# Editing a minibinder against a Parafilimonas dehydratase

The target is 3-hydroxyacyl-[acyl-carrier-protein] dehydratase from Parafilimonas, an enzyme of fatty acid synthesis.

Target sequence, possibly a single domain: MLKNALYIIQHIEQATNSITALIGLNSAHEIFMGHFPVRAVLPGACMLQIIKELLEEALHSKLRLIKADEIKFLRIIEPEANTVISFSIDFEQVEESVFNVNAKILKAGEVCYKMKASYKPANI

The starting 93-residue minibinder: SVTRSLVFNGINIDITVSEGESEDADDPDDEIYIIEVRLTAPDGRVLFEQTAYLVNMRPDINRFEVSEEYDADGVLIIIIDFPDITLALVVDQ

Computed backbone of the complex, before any changes:
């Protein structure tokens, strides 16, 4: 779980099938020291995990990614002091308990990342 | 298109970089690059596939690093790091 370690939710709104969240990044987090020493960037693995955590909170269910049909990297995200990024996540449940998800990550009004993916509930 | 193949911790990794088009590319001067990654077990079973589109970010097929991480549930994640972007591929097997 990266919540309250790598990032803090500054604002979150949920509608019927969507989530909008403002996330403050902890630029001093140890993950940025290893990724990368010359140029700190927010790893794709972290973006994927944050989207999953926001979805799980909204759906009240643990989720497992089953495929990522489309990922678009439009701009890198470099953490700085006071970095705030916005998440826009649209989701829809389809047959067989599958959630189709379209997510966007924005910084300073610019779309940096887009993902089209599918999740299912994780059976515990 | 150019394909590079390697083995990482027993997993076969095929990375293909090509030029392409995206419906989100409204500017005729935008350069669209596509990275396709396939992870294959030694027995030939496909473990995961991912396609990523890059706008005005040229991936260097000769400059990337591969590593592994485990998520909070212990699921293996293969990380492929290009200078400008990171791909994370979930290996849930």
């Amino acid at each position: 779980m990266l919540k309250n370690a790598l990032y803090i939710i500054q604002h979150i709104e949920q509608a019927t099938n969507s989530i909008t969240a403002l996330i403050g990044l902890n630029s001093a987090h140890e993950i940025f020291m290893g990724h990368f020493p010359v140029r700190a960037v927010l790893p794709g693995a972290c973006m994927l995990q944050i989207i999953k955590e926001l979805l799980e909170e909204a759906l009240h269910s643990k989720l497992r990614l089953i495929k990522a049909d489309e990922i678009k990297f439009l701009r890198i995200i470099e953490p700085e002091a006071n970095t705030v990024i916005s998440f826009s996540i649209d989701f829809e449940q389809v047959e067989e308990s599958v959630f189709n998800v379209n997510a966007k990550i924005l910084k300073a009004g610019e779309v940096c990342y887009k993902m089209k993916a599918s999740y299912k509930p994780a059976n515990i | 298109s150019v394909t590079r193949s390697l083995v990482f911790n027993g997993i076969n990794i095929d990375i293909t970089v090509s030029e392409g088009e995206s419906e989100d590319a409204d500017d005729p001067d935008d350069e669209i690059y596509i990275i396709e990654v396939r992870l294959t077990a030694p027995d030939g079973r496909v473990l995961f596939e991912q396609t990523a589109y890059l706008v005005n970010m040229r991936p260097d097929i000769n400059r990337f690093e591969v590593s592994e991480e485990y998520d909070a549930d212990g699921v293996l994640i293969i990380i492929i790091d290009f200078p400008d972007i990171t791909l994370a591929l979930v290996v849930d097997q």

The site runs along the target's strand from Leu63 to Phe73 and takes in nearby loops and a helix beginning around Gly44. The binder lays its fourth strand alongside, making backbone hydrogen bonds to target Ile71 and Phe73. Every structure and binding outcome here comes from computation, not experiment.

## p.Asp84His

For the p.Asp84His mutant, predicted binding stays about the same. This binder loop residue trades a salt bridge with target Arg39 for packing against target Ile76, apparently an even exchange. The starting design remains the current lead.

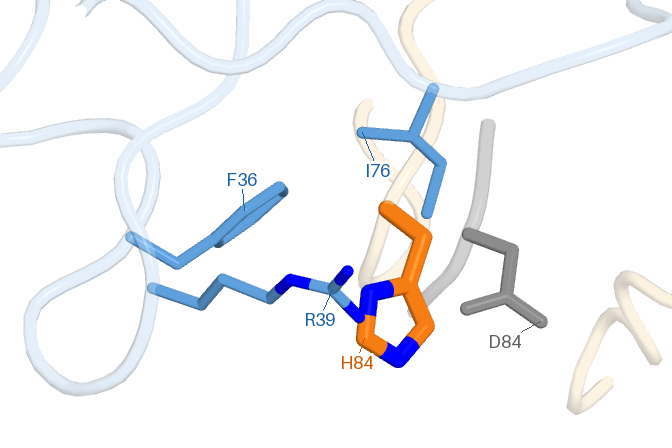
The p.Asp84His edit near target Phe36, Arg39 and Ile76, with the old side chain gray, the new one orange and target residues blue. Dashes in these pictures mark polar contacts in a single prediction; the text follows the consensus of the predictions, so the two can differ.

## p.Thr86Ser

As a result of p.Thr86Ser, predicted affinity increases, and this mutant becomes the current lead. On the binder's seventh strand, threonine hydrogen-bonds to target His35. Serine instead rests against target Pro43 and makes a backbone hydrogen bond with target Ala45, while binder Leu54 gains packing on target Phe73. Losing the branching methyl may let the strand settle closer to the start of the target's helix.

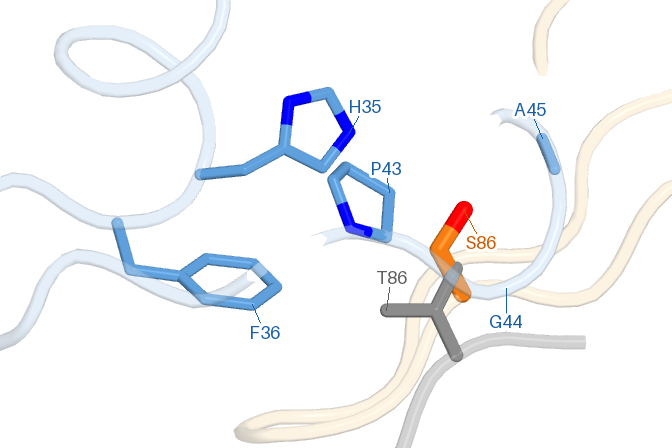
The p.Thr86Ser edit beside target His35, Phe36, Pro43, Gly44 and Ala45.

## p.Ser22Asp and p.Pro83Asp

The mutant with p.Ser22Asp and p.Pro83Asp is a keeper, modeled to bind better than the current lead. In a binder loop, Ser22 only grazes target Lys72, whereas aspartate packs against it and forms a salt bridge. Binder position 83 just brushes target Phe36 before and after. The new charge pair is the likelier explanation, but the edits are not tested separately, and both carry forward.

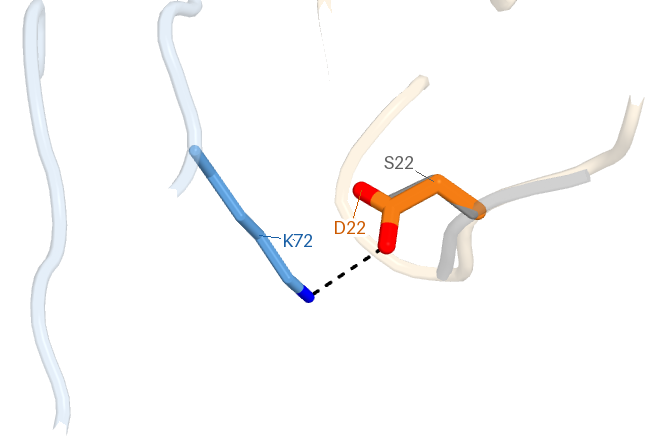
The p.Ser22Asp edit with target Lys72.

## p.Asp24Glu and p.Leu87Lys

With p.Asp24Glu and p.Leu87Lys, the binder's predicted hold is far weaker, so neither is kept. Binder Asp24 forms salt bridges with target Lys72 and Lys114. The longer glutamate loses both and lies near the like charge of target Glu70. Binder Lys87 still packs on target Phe73, but brings a charge to a hydrophobic contact. Either edit could be responsible, as the whole binder shifts and its Thr51 loses a backbone bond to target Ile71.

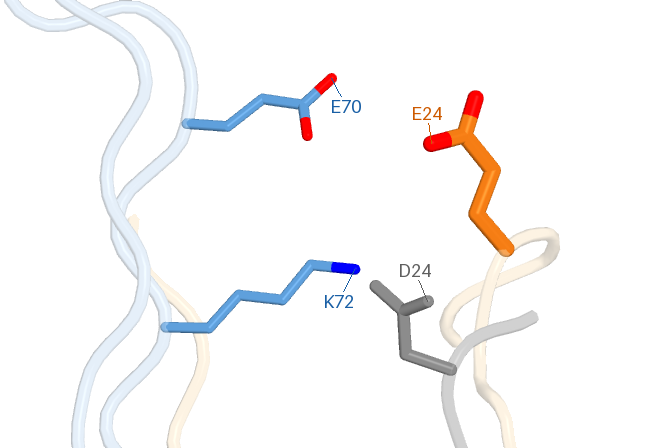
The p.Asp24Glu edit near target Glu70 and Lys72, with the old binder laid onto the new pose.

## p.Glu23Gly and p.Tyr53Glu

Binding after p.Glu23Gly and p.Tyr53Glu is predicted to be far weaker, and the current lead stands. Binder Glu53 keeps tyrosine's backbone bonds to target Ile71 and Phe73 and even adds a salt bridge with target Lys72. Gly23 gives up a faint touch on that lysine, and neighboring binder Asp22 stops packing there. Losing the aromatic ring or making the loop more flexible may outweigh the new charge pair.

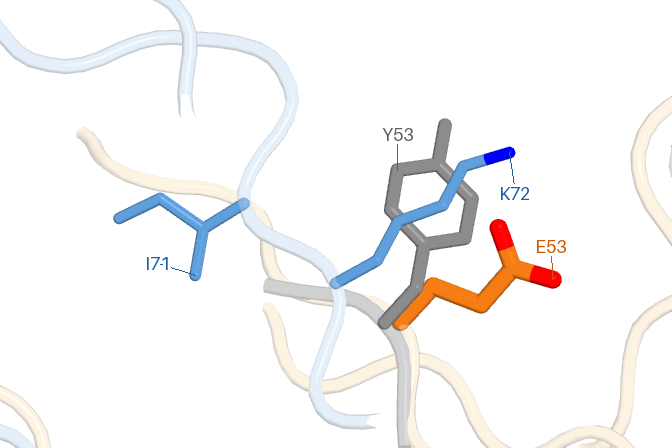
The p.Tyr53Glu edit beside target Ile71 and Lys72.

## p.Leu6Phe and p.Val90Pro

The modeled complex suggests that p.Leu6Phe with p.Val90Pro tightens binding, and both join the current lead. Binder position 6 makes no stable target contact either way, and Pro90 packs on target Leu65 as valine does. Elsewhere, binder Asp73 gains a salt bridge with target Lys52 but nears target Glu56, and two hydrogen bonds disappear. These contacts don't clearly explain the gain.

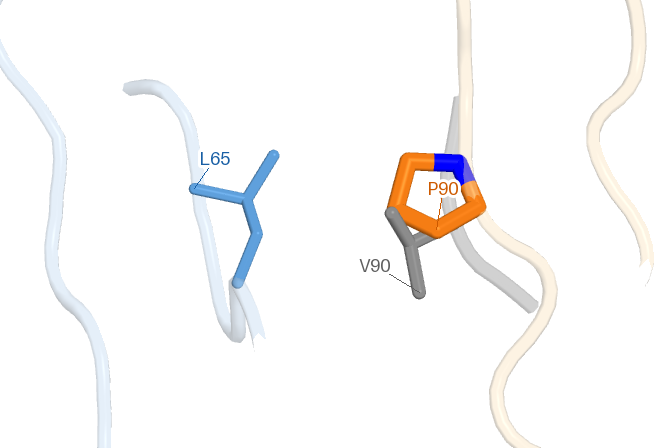
The p.Val90Pro edit against target Leu65.

## p.Gln50Met and p.Ala88Glu

For the mutant with p.Gln50Met and p.Ala88Glu, binding probably deteriorates, so both are set aside. Binder Met50 keeps glutamine's packing on target Ile71 and also reaches target Ala68. Binder Ala88, however, nestles against target Ala45, a contact glutamate loses, and the Asp73 salt bridge to target Lys52 goes too. A long, charged side chain may fit poorly in the spot alanine fills.

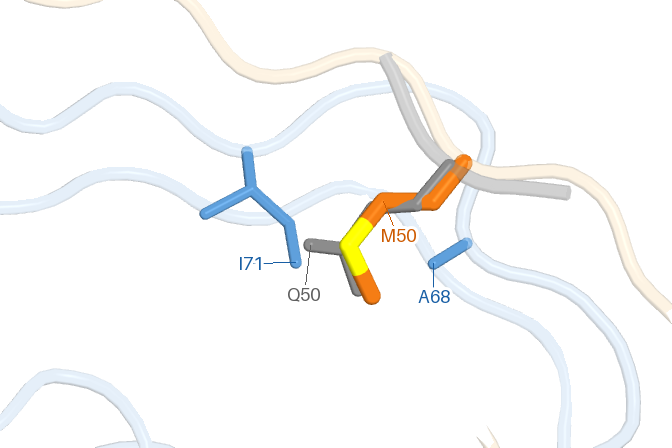
The p.Gln50Met edit with target Ala68 and Ile71.

## p.Ala72Tyr and p.Asp73Ile

As a result of p.Ala72Tyr and p.Asp73Ile, computed affinity decreases, and the current lead stays. Where binder Ala72 has no lasting contact, tyrosine packs on target Leu2, Ile31, Ala45, Cys46 and Gln49, also hydrogen-bonding to Gln49. Binder Ile73 swaps salt bridges with target Lys52 and Lys62 for packing on target Ile31. But the binder moves, losing contacts with target Leu65 and Gly44, so the new packing seems to come at the old interface's expense.

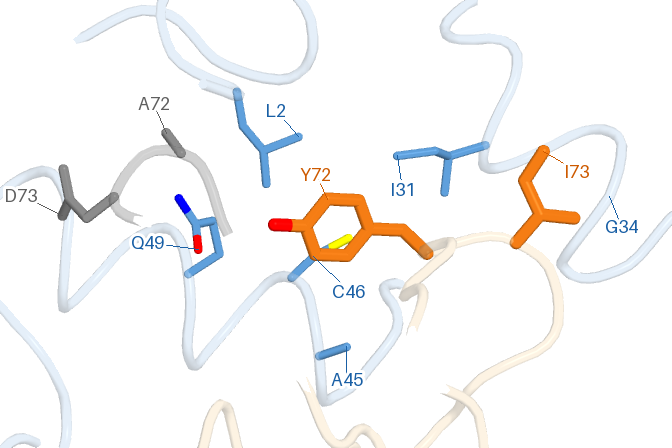
The p.Ala72Tyr and p.Asp73Ile edits near target Leu2, Ile31, Gly34, Ala45, Cys46 and Gln49, with the old binder laid onto the new pose.

## p.Asp73Trp

The p.Asp73Trp mutant brings no predicted gain or loss and is not adopted. Tryptophan gives up both lysine salt bridges, escapes the like charge of target Glu56, and packs on target Lys62 and Ala122. Binder Asp81 and Ser86 regain hydrogen bonds to target His35 and Ala45, respectively. Those salt bridges therefore look replaceable, and their loss alone may not explain the previous mutant.

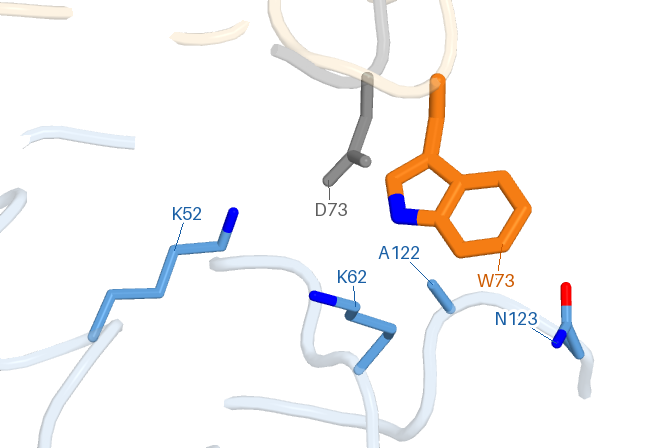
The p.Asp73Trp edit among target Lys52, Lys62, Ala122 and Asn123.

## p.Ala52Tyr and p.Ile79Val

With p.Ala52Tyr and p.Ile79Val, the binder's modeled hold is weaker, and neither edit stays. On the binder's pairing strand, Tyr52 packs on target Ile71 and Phe73, which alanine already reaches. Binder Val79 loses isoleucine's light touch on target Ala45. Binder Phe48 also comes away from target Leu65 and Ile66, perhaps because the added bulk displaces the strand.

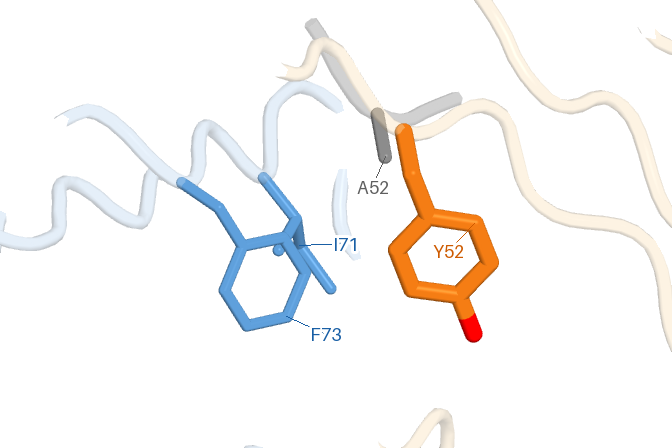
The p.Ala52Tyr edit against target Ile71 and Phe73.

## p.Phe48Leu and p.Asp71Leu

Binding after p.Phe48Leu and p.Asp71Leu is expected to be weaker, leaving the current lead in place. Binder Phe48 lies across target Leu65, Ile66, Lys67 and Ala68, and the smaller leucine holds none of these contacts. Binder position 71 merely trades a glancing contact with target Lys52 for one with Gln49. The missing ring is the more plausible cause.

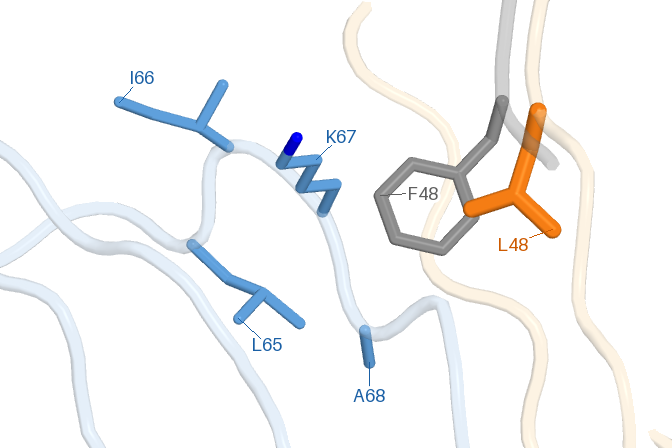
The p.Phe48Leu edit beside target Leu65, Ile66, Lys67 and Ala68.

## p.Ile32Val and p.Ile77Val

The modeled complex suggests that p.Ile32Val with p.Ile77Val tightens binding, making this mutant the current lead. Neither binder strand position has a stable target contact before or after. Binder Ser86 regains a hydrogen bond to the backbone of target Ala45, so the smaller side chains may act indirectly through the binder's own packing.

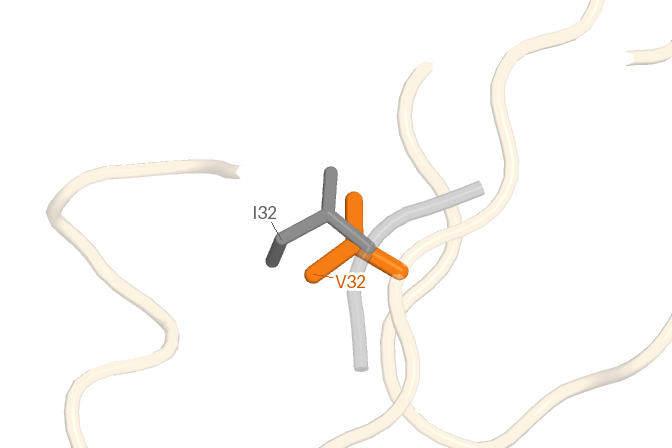
The p.Ile32Val edit, with no target residue close enough to draw.

## p.Asp84Trp and p.Ser86Asp

For the mutant with p.Asp84Trp and p.Ser86Asp, binding probably improves, and both edits carry forward. Binder Asp84 by now packs on target Ile76, while tryptophan spreads over target Phe36, Arg39 and Val41. Binder Asp86 keeps serine's hydrogen bonds to the backbone of target Gly44 and Ala45 and adds packing on Pro43 and Gly44. A carboxylate generally suits the exposed amides at the start of a helix, though either edit could supply the gain.

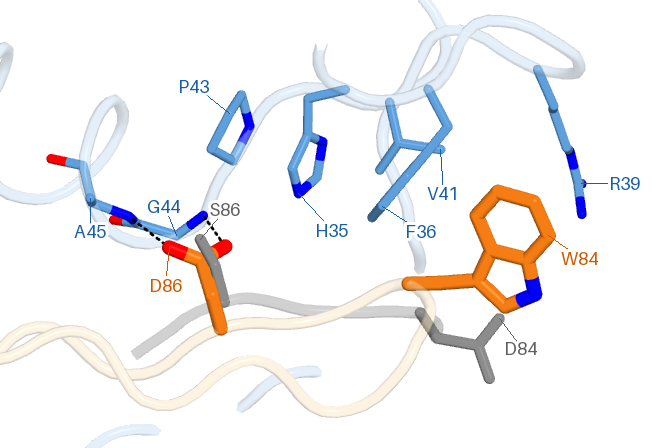
The p.Ser86Asp and p.Asp84Trp edits with target His35, Phe36, Arg39, Val41, Pro43, Gly44 and Ala45.

## p.Phe48Leu and p.Leu54Glu

As a result of p.Phe48Leu and p.Leu54Glu, predicted affinity falls sharply, and both are discarded. Binder Leu48 again loses the ring's contacts. Binder Glu54 abandons leucine's packing on target Phe73 for a salt bridge with target Lys72, close to the like charge of target Glu70. It also makes the backbone bonds to target Ile71 and Phe73 that Tyr53 makes in the current lead, suggesting the strand has slipped by one residue.

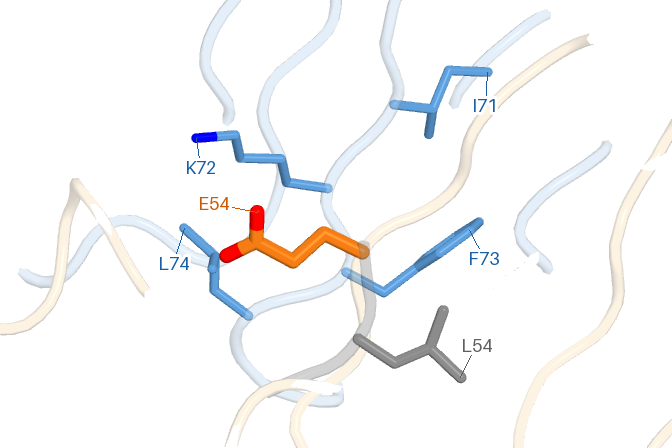
The p.Leu54Glu edit beside target Ile71, Lys72, Phe73 and Leu74.

## p.Trp84Arg and p.Asp92Asn

The mutant with p.Trp84Arg and p.Asp92Asn shows no real gain or loss in predicted binding, so the current lead stays. Binder Arg84 loses tryptophan's packing and sits near the like charge of target Arg39. Binder Asn92 replaces a salt bridge to target Arg64 with a hydrogen bond. The contacts don't explain why this costs so little, but the result cautions against crediting tryptophan for the earlier gain.

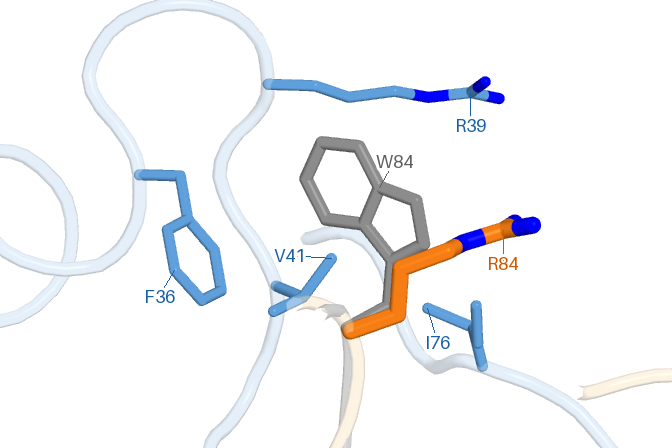
The p.Trp84Arg edit near target Phe36, Arg39, Val41 and Ile76.

## p.Ala72Leu and p.Asp86Pro

With p.Ala72Leu and p.Asp86Pro, the binder's predicted hold is far weaker, and neither is kept. Binder Leu72 turns a slight touch on target Met1 into packing. Binder Pro86 rests on target His35 and Pro43 but loses the hydrogen bonds to Gly44 and Ala45. Proline has neither a polar side chain nor a backbone amide hydrogen, which probably makes it a poor partner there.

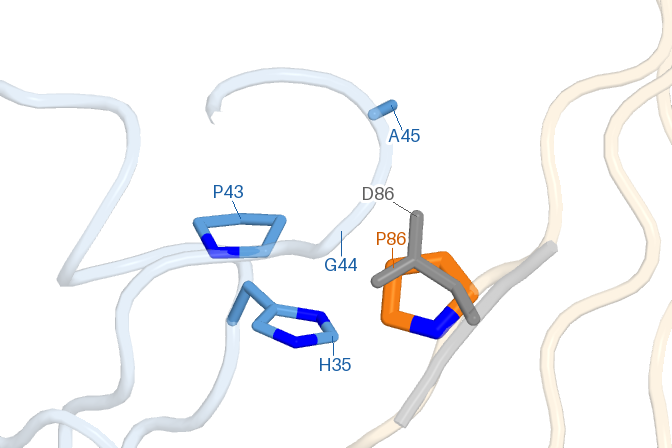
The p.Asp86Pro edit with target His35, Pro43, Gly44 and Ala45.

## The best design and what the target wants

The best design carries p.Leu6Phe, p.Ser22Asp, p.Ile32Val, p.Ile77Val, p.Pro83Asp, p.Asp84Trp, p.Thr86Asp (by way of serine) and p.Val90Pro. It is predicted to bind far better than the start, with a confidently modeled interface.

Its sequence: SVTRSFVFNGINIDITVSEGEDEDADDPDDEVYIIEVRLTAPDGRVLFEQTAYLVNMRPDINRFEVSEEYDADGVLVIIIDFDWIDLALPVDQ

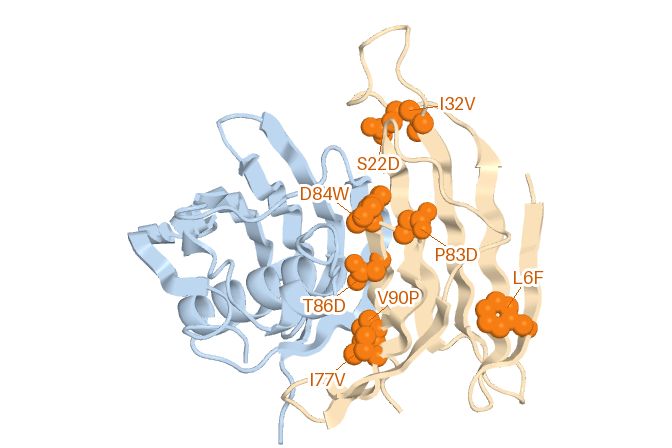
The whole final complex, with the target pale blue, the binder pale orange and side chains that differ from the start as orange spheres.

The predictions favor a binder strand held in register, with Thr51, Tyr53 and Val55 bonding to the backbone of target Ile71 and Phe73. Around it, they favor hydrophobic binder residues: an aromatic ring at 48 over target Leu65 to Ala68, and Leu54, Met57, Ile85 and Leu87 against target Phe73. Short acidic side chains at binder positions 22 and 24 suit target Lys72, with Asp24 also reaching Lys114. Binder position 86 does best with a small hydrogen-bonding residue, serine or aspartate, facing target Gly44 and Ala45. Binder positions 73, 84 and 92 appear more forgiving.

The models disfavor mutants that put charges at binder positions 53, 54, 87 or 88, bulk at 52 or 72, a longer acid at 24, or proline at 86. Each warning comes from paired edits, so individual blame is uncertain. Across these mutants, a new contact rarely pays in predicted binding when it disturbs the strand pairing or the packing around it.